The target is a bacterial protein containing a transcriptional coactivator p15 (PC4) C-terminal domain. The site is one long helix and a neighbouring turn at the end of a strand.

Target sequence: MANNKPTETLRDGSLKATIWKNDGEKGPFFSVSLTRIYTDAAGNYHDSDSFSGSELLRIAHLASRAYDRIADLRQAEANRPA

Starting antibody Fv: VH: QVQLVQSGAEVKKPGSSVKVSCKASGGRFRKLPISWVRQAPGQGLEWMGWISPLLGLTNYAQKFQGRVIITADESSNTAYMELNSLKSEDTAVYYCAKIVFEEDSETDRVNVIGFDIWGQGTMVTVSS VL: DIVLTQTPLSLPVSLGDQASISCRSSQSLVDDDGNIDLHWYLQKPGQSPKLLIYKVSNRFSGVPDRFSGSGSGTDFTLKISRVEAEDLGVYFCSQLDDELGFTFGAGTKLELK

A model of the two together, with the target as the first chain:
Amino acid sequence: MANNKPTETLRDGSLKATIWKNDGEKGPFFSVSLTRIYTDAAGNYHDSDSFSGSELLRIAHLASRAYDRIADLRQAEANRPA
Amino acid sequence: QVQLVQSGAEVKKPGSSVKVSCKASGGRFRKLPISWVRQAPGQGLEWMGWISPLLGLTNYAQKFQGRVIITADESSNTAYMELNSLKSEDTAVYYCAKIVFEEDSETDRVNVIGFDIWGQGTMVTVSS
Amino acid sequence: DIVLTQTPLSLPVSLGDQASISCRSSQSLVDDDGNIDLHWYLQKPGQSPKLLIYKVSNRFSGVPDRFSGSGSGTDFTLKISRVEAEDLGVYFCSQLDDELGFTFGAGTKLELK
Repeated sequence: MANNKPTETLRDGSLKATIWKNDGEKGPFFSVSLTRIYTDAAGNYHDSDSFSGSELLRIAHLASRAYDRIADLRQAEANRPA
Repeated sequence: QVQLVQSGAEVKKPGSSVKVSCKASGGRFRKLPISWVRQAPGQGLEWMGWISPLLGLTNYAQKFQGRVIITADESSNTAYMELNSLKSEDTAVYYCAKIVFEEDSETDRVNVIGFDIWGQGTMVTVSS
Repeated sequence: DIVLTQTPLSLPVSLGDQASISCRSSQSLVDDDGNIDLHWYLQKPGQSPKLLIYKVSNRFSGVPDRFSGSGSGTDFTLKISRVEAEDLGVYFCSQLDDELGFTFGAGTKLELK
């Protein structure tokens, strides 16, 4: 798996939205990873893509924030000097 | 300011289905998680489920799982709740409601605080 | 399974009285982050419910300061310091549960004697 450096991370407690800028054939595009951080019994942190019912509502809100942020990032890319 | 306007009252026979609409205005529909709550005559409130139009993600109360379908149409800014296999016990006023979040600038947490904006309600009567 | 039990189911008052409404949860409502998602609504006759208090004690926008909420764990109280005619109606407590979603108490009807 090849990763670009994440452009930005949005947080809501243990929930996070990671925004990635990717190189595409038609120019750059943005994608989002939605995850939950948890701590196991040994104290180690992990990422999960499983969410409880109330976490799903918060994920929906976090996704809305990422959507707005990506709109801003796309506009900034469109305005870049050639 | 967000407003929710629902479709009109309906009378249905047992075994049929009903589909109630909830049209949103004054906000960005894609970003509005919409919940459905019903109230039988003289009874309390009963949550049915919610939808995120942005993610197309739904969550249904266990009682209604398998009978309720909640959808959203972004082109018309309208959410829908369809309840199948109607029984007389389904006679109720059905409300759509906007879910409201509190973003706390002093913590890194966002809280779900309930429903701030409700539609006017749609009376659905199920009778022989 | 979380059950919210409201008492009393009917509360007759005179205008100007202090009123107190109880909501008891079958389980602690404190989540892993220490939040308590216990809220209060008022439904006036012929109207949709309206949010009054969120997260136990926070008044929603436009709610008069005669309304106050308190409690912790499993026991919660809504108080009205001086009842006015516009306060009459049915009060519901509600909570958000990870598995069940939103659940509501059966309601407390605040009505004139």

Every structure here is computed, and every effect comes from comparing modelled interfaces rather than from measurement. Numbering is sequential along each chain, not by an antibody scheme. Binder residues are marked VH or VL.

At the start, CDR-H2 covers the helix's hydrophobic face, CDR-H1 reaches target Y67 and D68, and CDR-L3 meets the opposite end. CDR-H3 spans from target L57 to the turn at D12 and G13. This design is the current lead until a variant beats it.

In round 1, predicted binding with VH E103D + VL D98W worsens sharply. VH E103 only grazes target H61 and R65, whereas VL D98 hydrogen bonds to target S54 and, backbone to backbone, G53. The variant cannot be placed reliably, so the cause stays open.

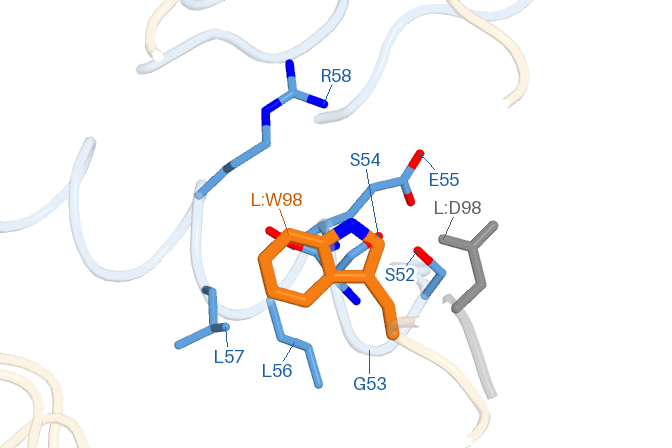
VL D98W, overlaid on the earlier pose near target S52 to R58, with the old side chain gray, the new one orange and target residues blue. In every panel, a dashed line is a polar contact in that particular model; a bond that most other predictions lack is treated as absent in the text.

Round 2, VL D98F: predicted binding deteriorates versus the current lead. The phenylalanine rests against target S54 and L57, but both hydrogen bonds go. In this background, the new packing apparently does not repay their loss.

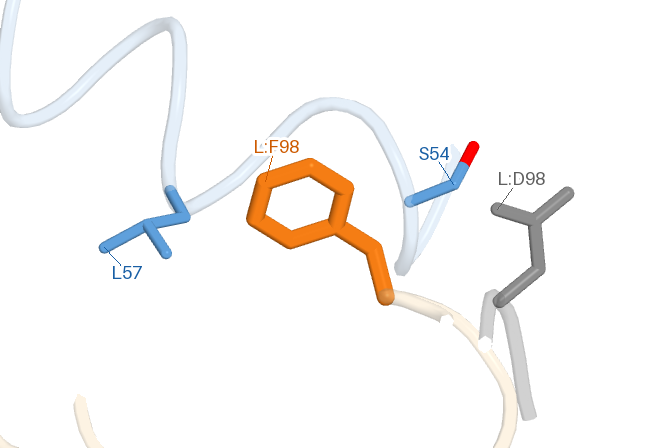
VL D98F beside target S54 and L57, with the old binder overlaid on the new pose.

Introducing VH D108R + VH R109W in round 3 is expected to lower binding greatly. VH D108 makes a backbone hydrogen bond to target G13, and VH R109 lies against target R58 despite their like charges. No dependable pose emerges to show what replaces these contacts.

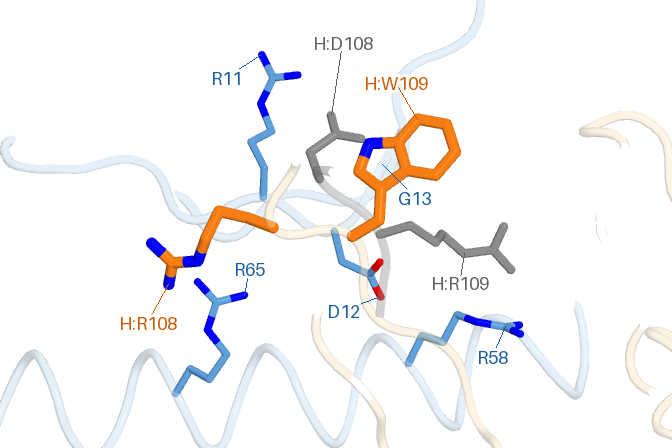
VH D108R + VH R109W near target D12, G13 and R58.

Applied in round 4, VH L55I is predicted to be neutral for binding and is not kept. Leucine touches target A60 and A63, isoleucine only A60. This small hydrophobic patch seems to tolerate a change in branching.

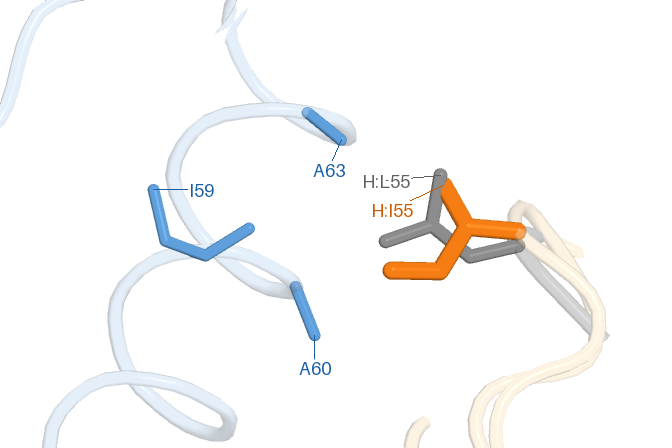
VH L55I with target I59, A60 and A63.

In round 5, the VH R109L variant seems, as modelled, to bind less strongly than the current lead. You might expect removing a positive charge beside target R58 to help, and without a trustworthy pose the contacts cannot explain why it doesn't.

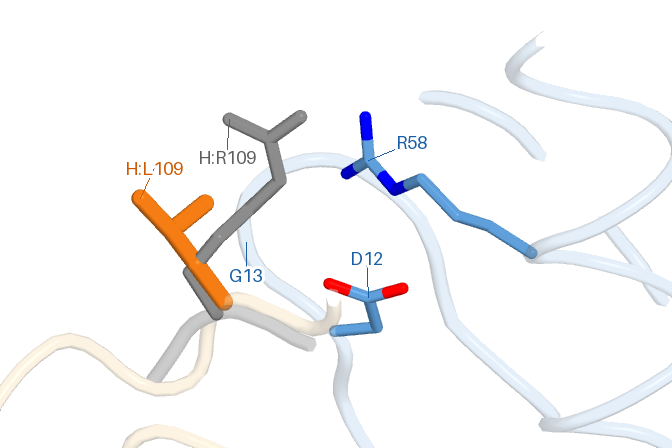
VH R109L near target D12, G13 and R58.

The thing to know about round 6, VH W50P + VH D108Q, is that it weakens the predicted interaction. VH W50 covers target L56 and L57, and proline offers much less surface while constraining the backbone. That is a plausible cause, but the pose is uncertain and the residue bonded to target G13 changes too.

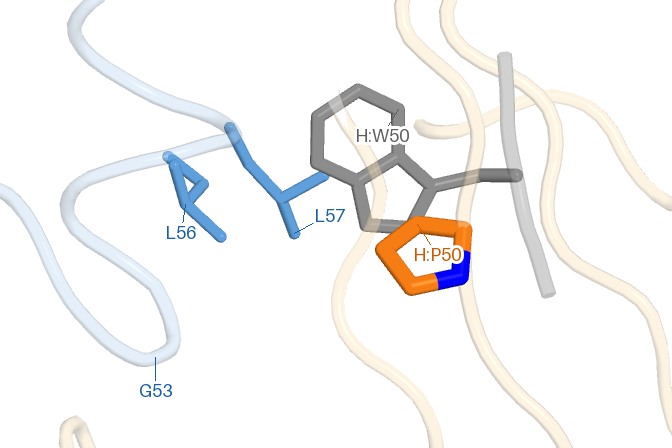
VH W50P with target G53, L56 and L57.

In round 7, computed binding with VH F101Q worsens. The ring sits against target L57 and H61, and a flexible polar amide is probably a poor substitute, although the variant has no reliable pose to confirm it.

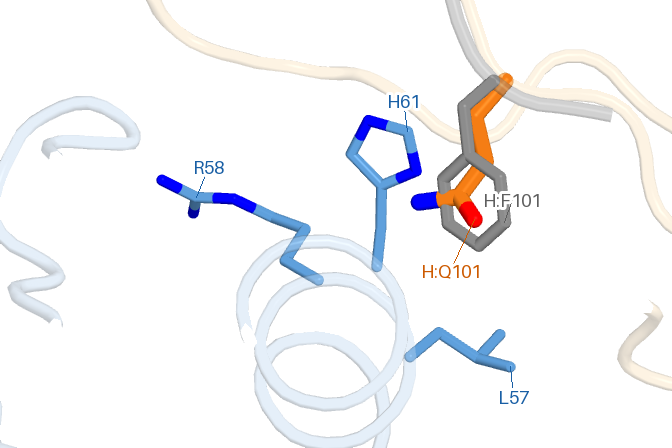
VH F101Q with target L57, R58 and H61.

Round 8, VH R109K + VH V110S + VL D98W: predicted binding improves over the current lead, and all three mutations carry forward. The lysine stays against target R58. The serine gives up valine's packing on target D12 and H61 and its backbone bond to R58, but keeps the backbone bond to D12 and adds a side-chain one, a natural pairing of hydroxyl and carboxylate.

The tryptophan trades aspartate's hydrogen bonds for packing on target S54 and L57. Elsewhere, VL F102 leaves target L57 and VH K31 gains a backbone hydrogen bond to target S64. No single mutation can take the credit, and VL D98W also features in round 1's loss.

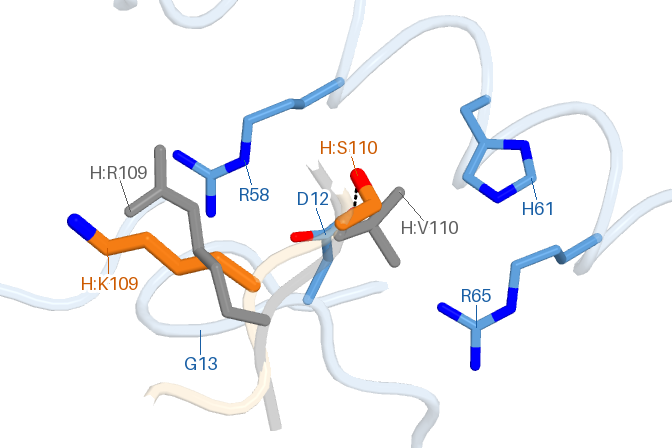
VH R109K + VH V110S near target D12, R58 and H61.

Introducing VH F101V + VH D108N in round 9 is expected to reduce binding. Asparagine preserves the backbone bond to target G13, while valine keeps target H61 but no longer reaches L57. VH E103 gains a hydrogen bond to target H61, and VH K31 loses its bond to target S64. Taken with round 7, the missing ring is the likelier cause.

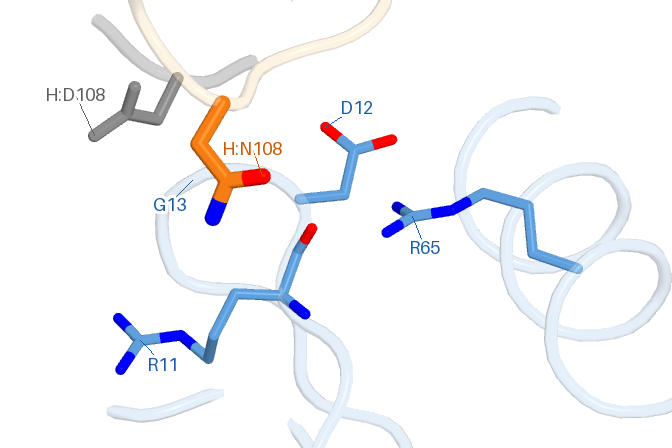
VH D108N beside target R11, D12 and G13.

Applied in round 10, VH K109Q + VH V112L is predicted to be detrimental. Glutamine still lies against target R58, without the like charge, while leucine, though larger than valine, now only brushes target L57. Either the poorer packing or the lost charge could be responsible.

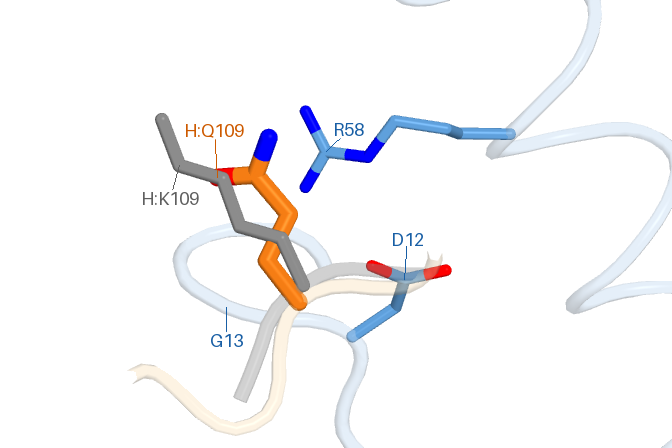
VH K109Q near target D12, G13 and R58.

In round 11, the VH L54F + VH S110N variant appears in the prediction to bind far less strongly. VH L54 fits against target A63, S64 and Y67, and VH S110 hydrogen bonds to target D12. Both replacements are bulkier and may crowd these spots, but there is no credible pose to check.

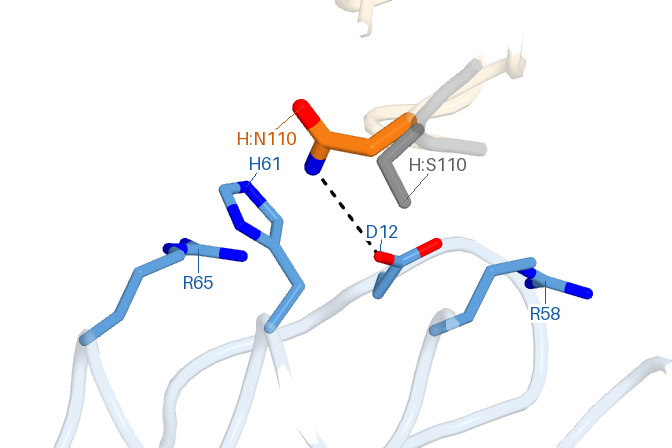
VH S110N with target D12, R58 and H61.

What matters about round 12, VH P33I, is that it strengthens the modelled interaction, giving a new lead. Proline touches only target A60, whereas isoleucine also reaches target L57. Meanwhile, VH L57 picks up target L56 and VH E103 hydrogen bonds to target H61. This gain belongs to one mutation, probably through fuller burial of the helix's hydrophobic face.

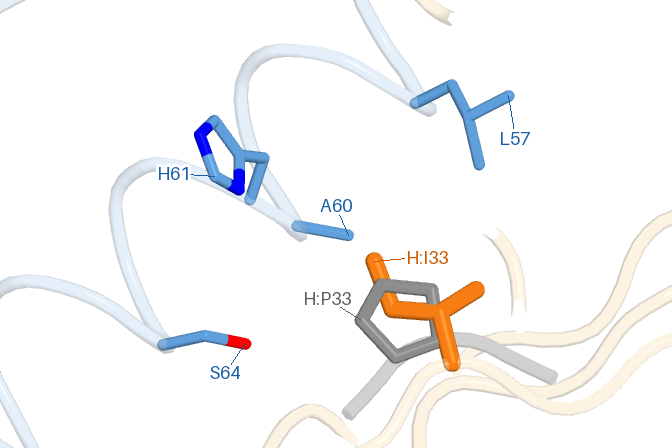
VH P33I with target L57, A60, H61 and S64.

In round 13, predicted binding with VH I33E + VH L54I + VH L55Y falls steeply. Glutamate exchanges packing on target L57 and A60 for a hydrogen bond to S64. The new isoleucine retains target A63 and Y67, and tyrosine adds target L34, but VH K31 loses target S64 and VH W50 loses target L56. A carboxylate on the hydrophobic face is the natural suspect, though it is never tested alone.

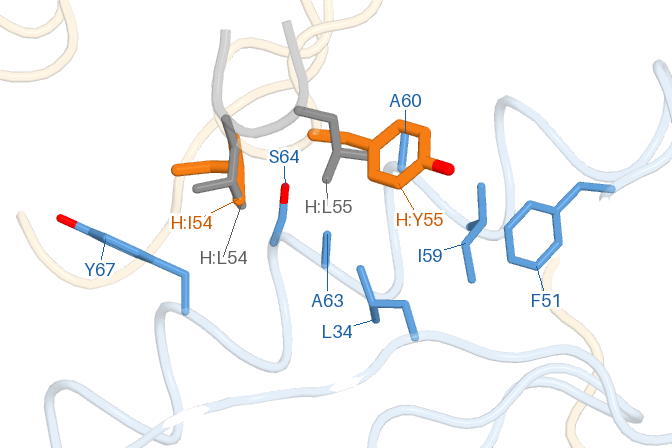
VH L54I + VH L55Y among target L34, I59, A60, A63 and Y67.

Round 14, VH E103D + VL L96F: computed binding improves over the current lead, and both mutations are kept. The shorter acid retains the hydrogen bond to target H61, no longer sits close to the like charge of D12, and forms a salt bridge with R65. Phenylalanine reaches target L57, where the leucine by now has no consistent contact.

Around them, VH I33, W50 and D108 gain packing on target H61, A60 and R11 respectively, while VH K109 leaves target R58 and VH V112 leaves target L57. Both mutations plausibly contribute, but neither is isolated.

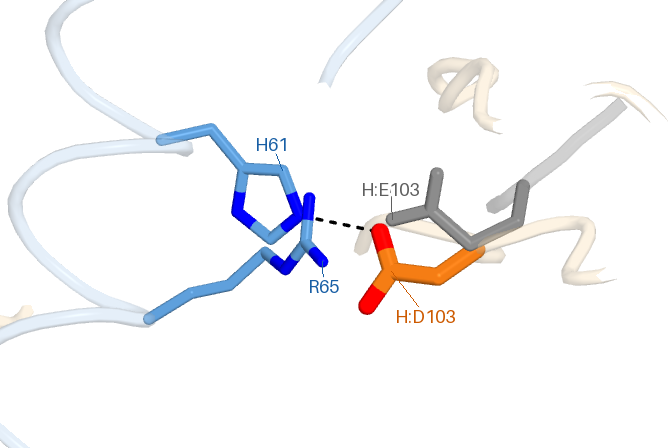
VH E103D with target H61 and R65.

Introducing VH W50V + VH F101L + VL F96V in round 15 is expected to cut binding severely. Of its target contacts, VH V50 keeps only L57. VH L101 shifts from target L57 to R58 while holding H61, and VL V96 makes no lasting contact. The salt bridge to target R65 also goes. Shrinking three aromatics at once probably leaves the helix poorly covered.

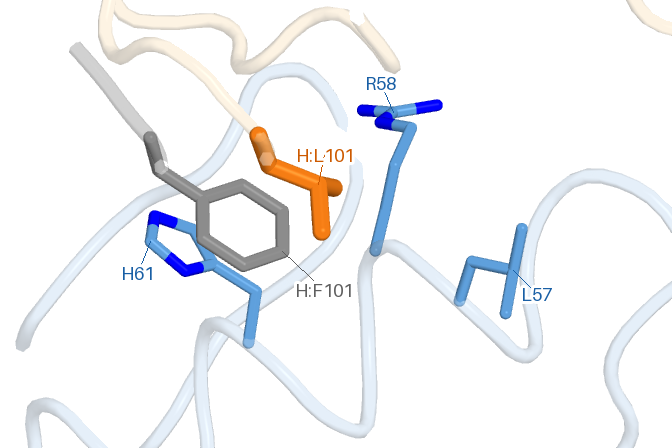
VH F101L with target L57, R58 and H61.

Applied in round 16, VH L57M is predicted to be neutral, so the current lead stands. Methionine keeps target L56 and adds I59, but VH L55 loses that same target residue, which looks like an even exchange.

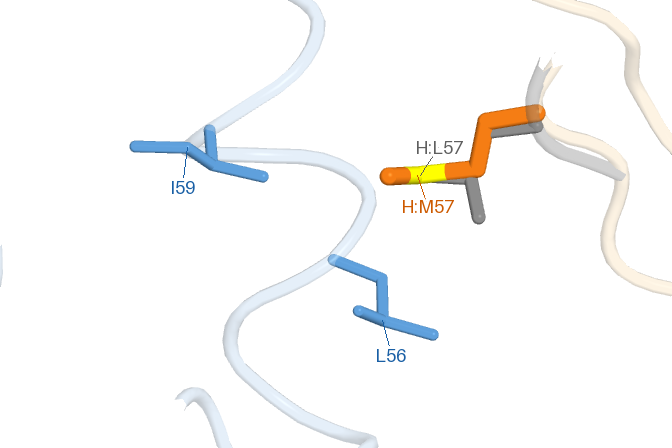
VH L57M with target L56 and I59.

The best design is therefore that of round 14, predicted to bind far better than the start. It carries VH P33I + VH E103D + VH R109K + VH V110S + VL L96F + VL D98W.

Final sequence: VH: QVQLVQSGAEVKKPGSSVKVSCKASGGRFRKLIISWVRQAPGQGLEWMGWISPLLGLTNYAQKFQGRVIITADESSNTAYMELNSLKSEDTAVYYCAKIVFEDDSETDKSNVIGFDIWGQGTMVTVSS VL: DIVLTQTPLSLPVSLGDQASISCRSSQSLVDDDGNIDLHWYLQKPGQSPKLLIYKVSNRFSGVPDRFSGSGSGTDFTLKISRVEAEDLGVYFCSQFDWELGFTFGAGTKLELK

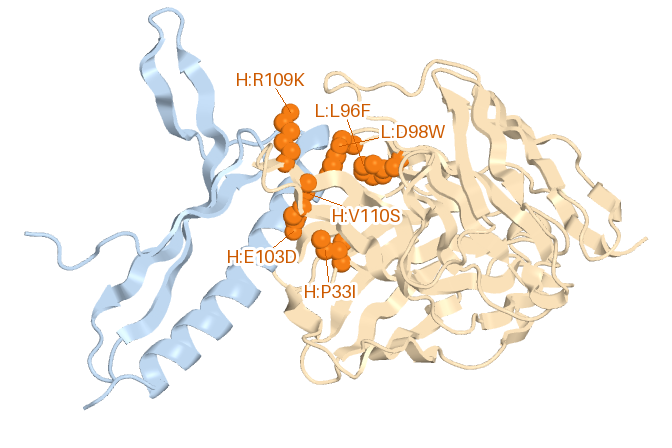
The final complex, with the target pale blue, the binder pale orange and side chains that differ from the start as orange spheres.

The predictions favor a binder that encloses target L56, L57 and A60 in hydrophobic side chains. That means aromatics at VH 50 and 101 and isoleucine at VH 33, the only gain shown by a single mutation. Aromatics at VL 96 and 98 join this cluster, though they succeed only in combinations, and phenylalanine alone at VL 98 does worse. Medium-sized hydrophobes suit VH 54, 55 and 57, with some latitude at the latter two.

Around that core, the favored design matches polar partners: VH R28 and K31 with target D68, VH D103 with target H61 and R65, the small hydroxyl residue VH S110 with target D12 and R58, and the VH D108 backbone with target G13. Lysine or arginine is the safer choice at VH 109, since every variant with a neutral residue there fares worse. The predictions argue against shrinking the central aromatics and, more tentatively, against placing an acid at VH 33 or enlarging VH 54 and 110 together.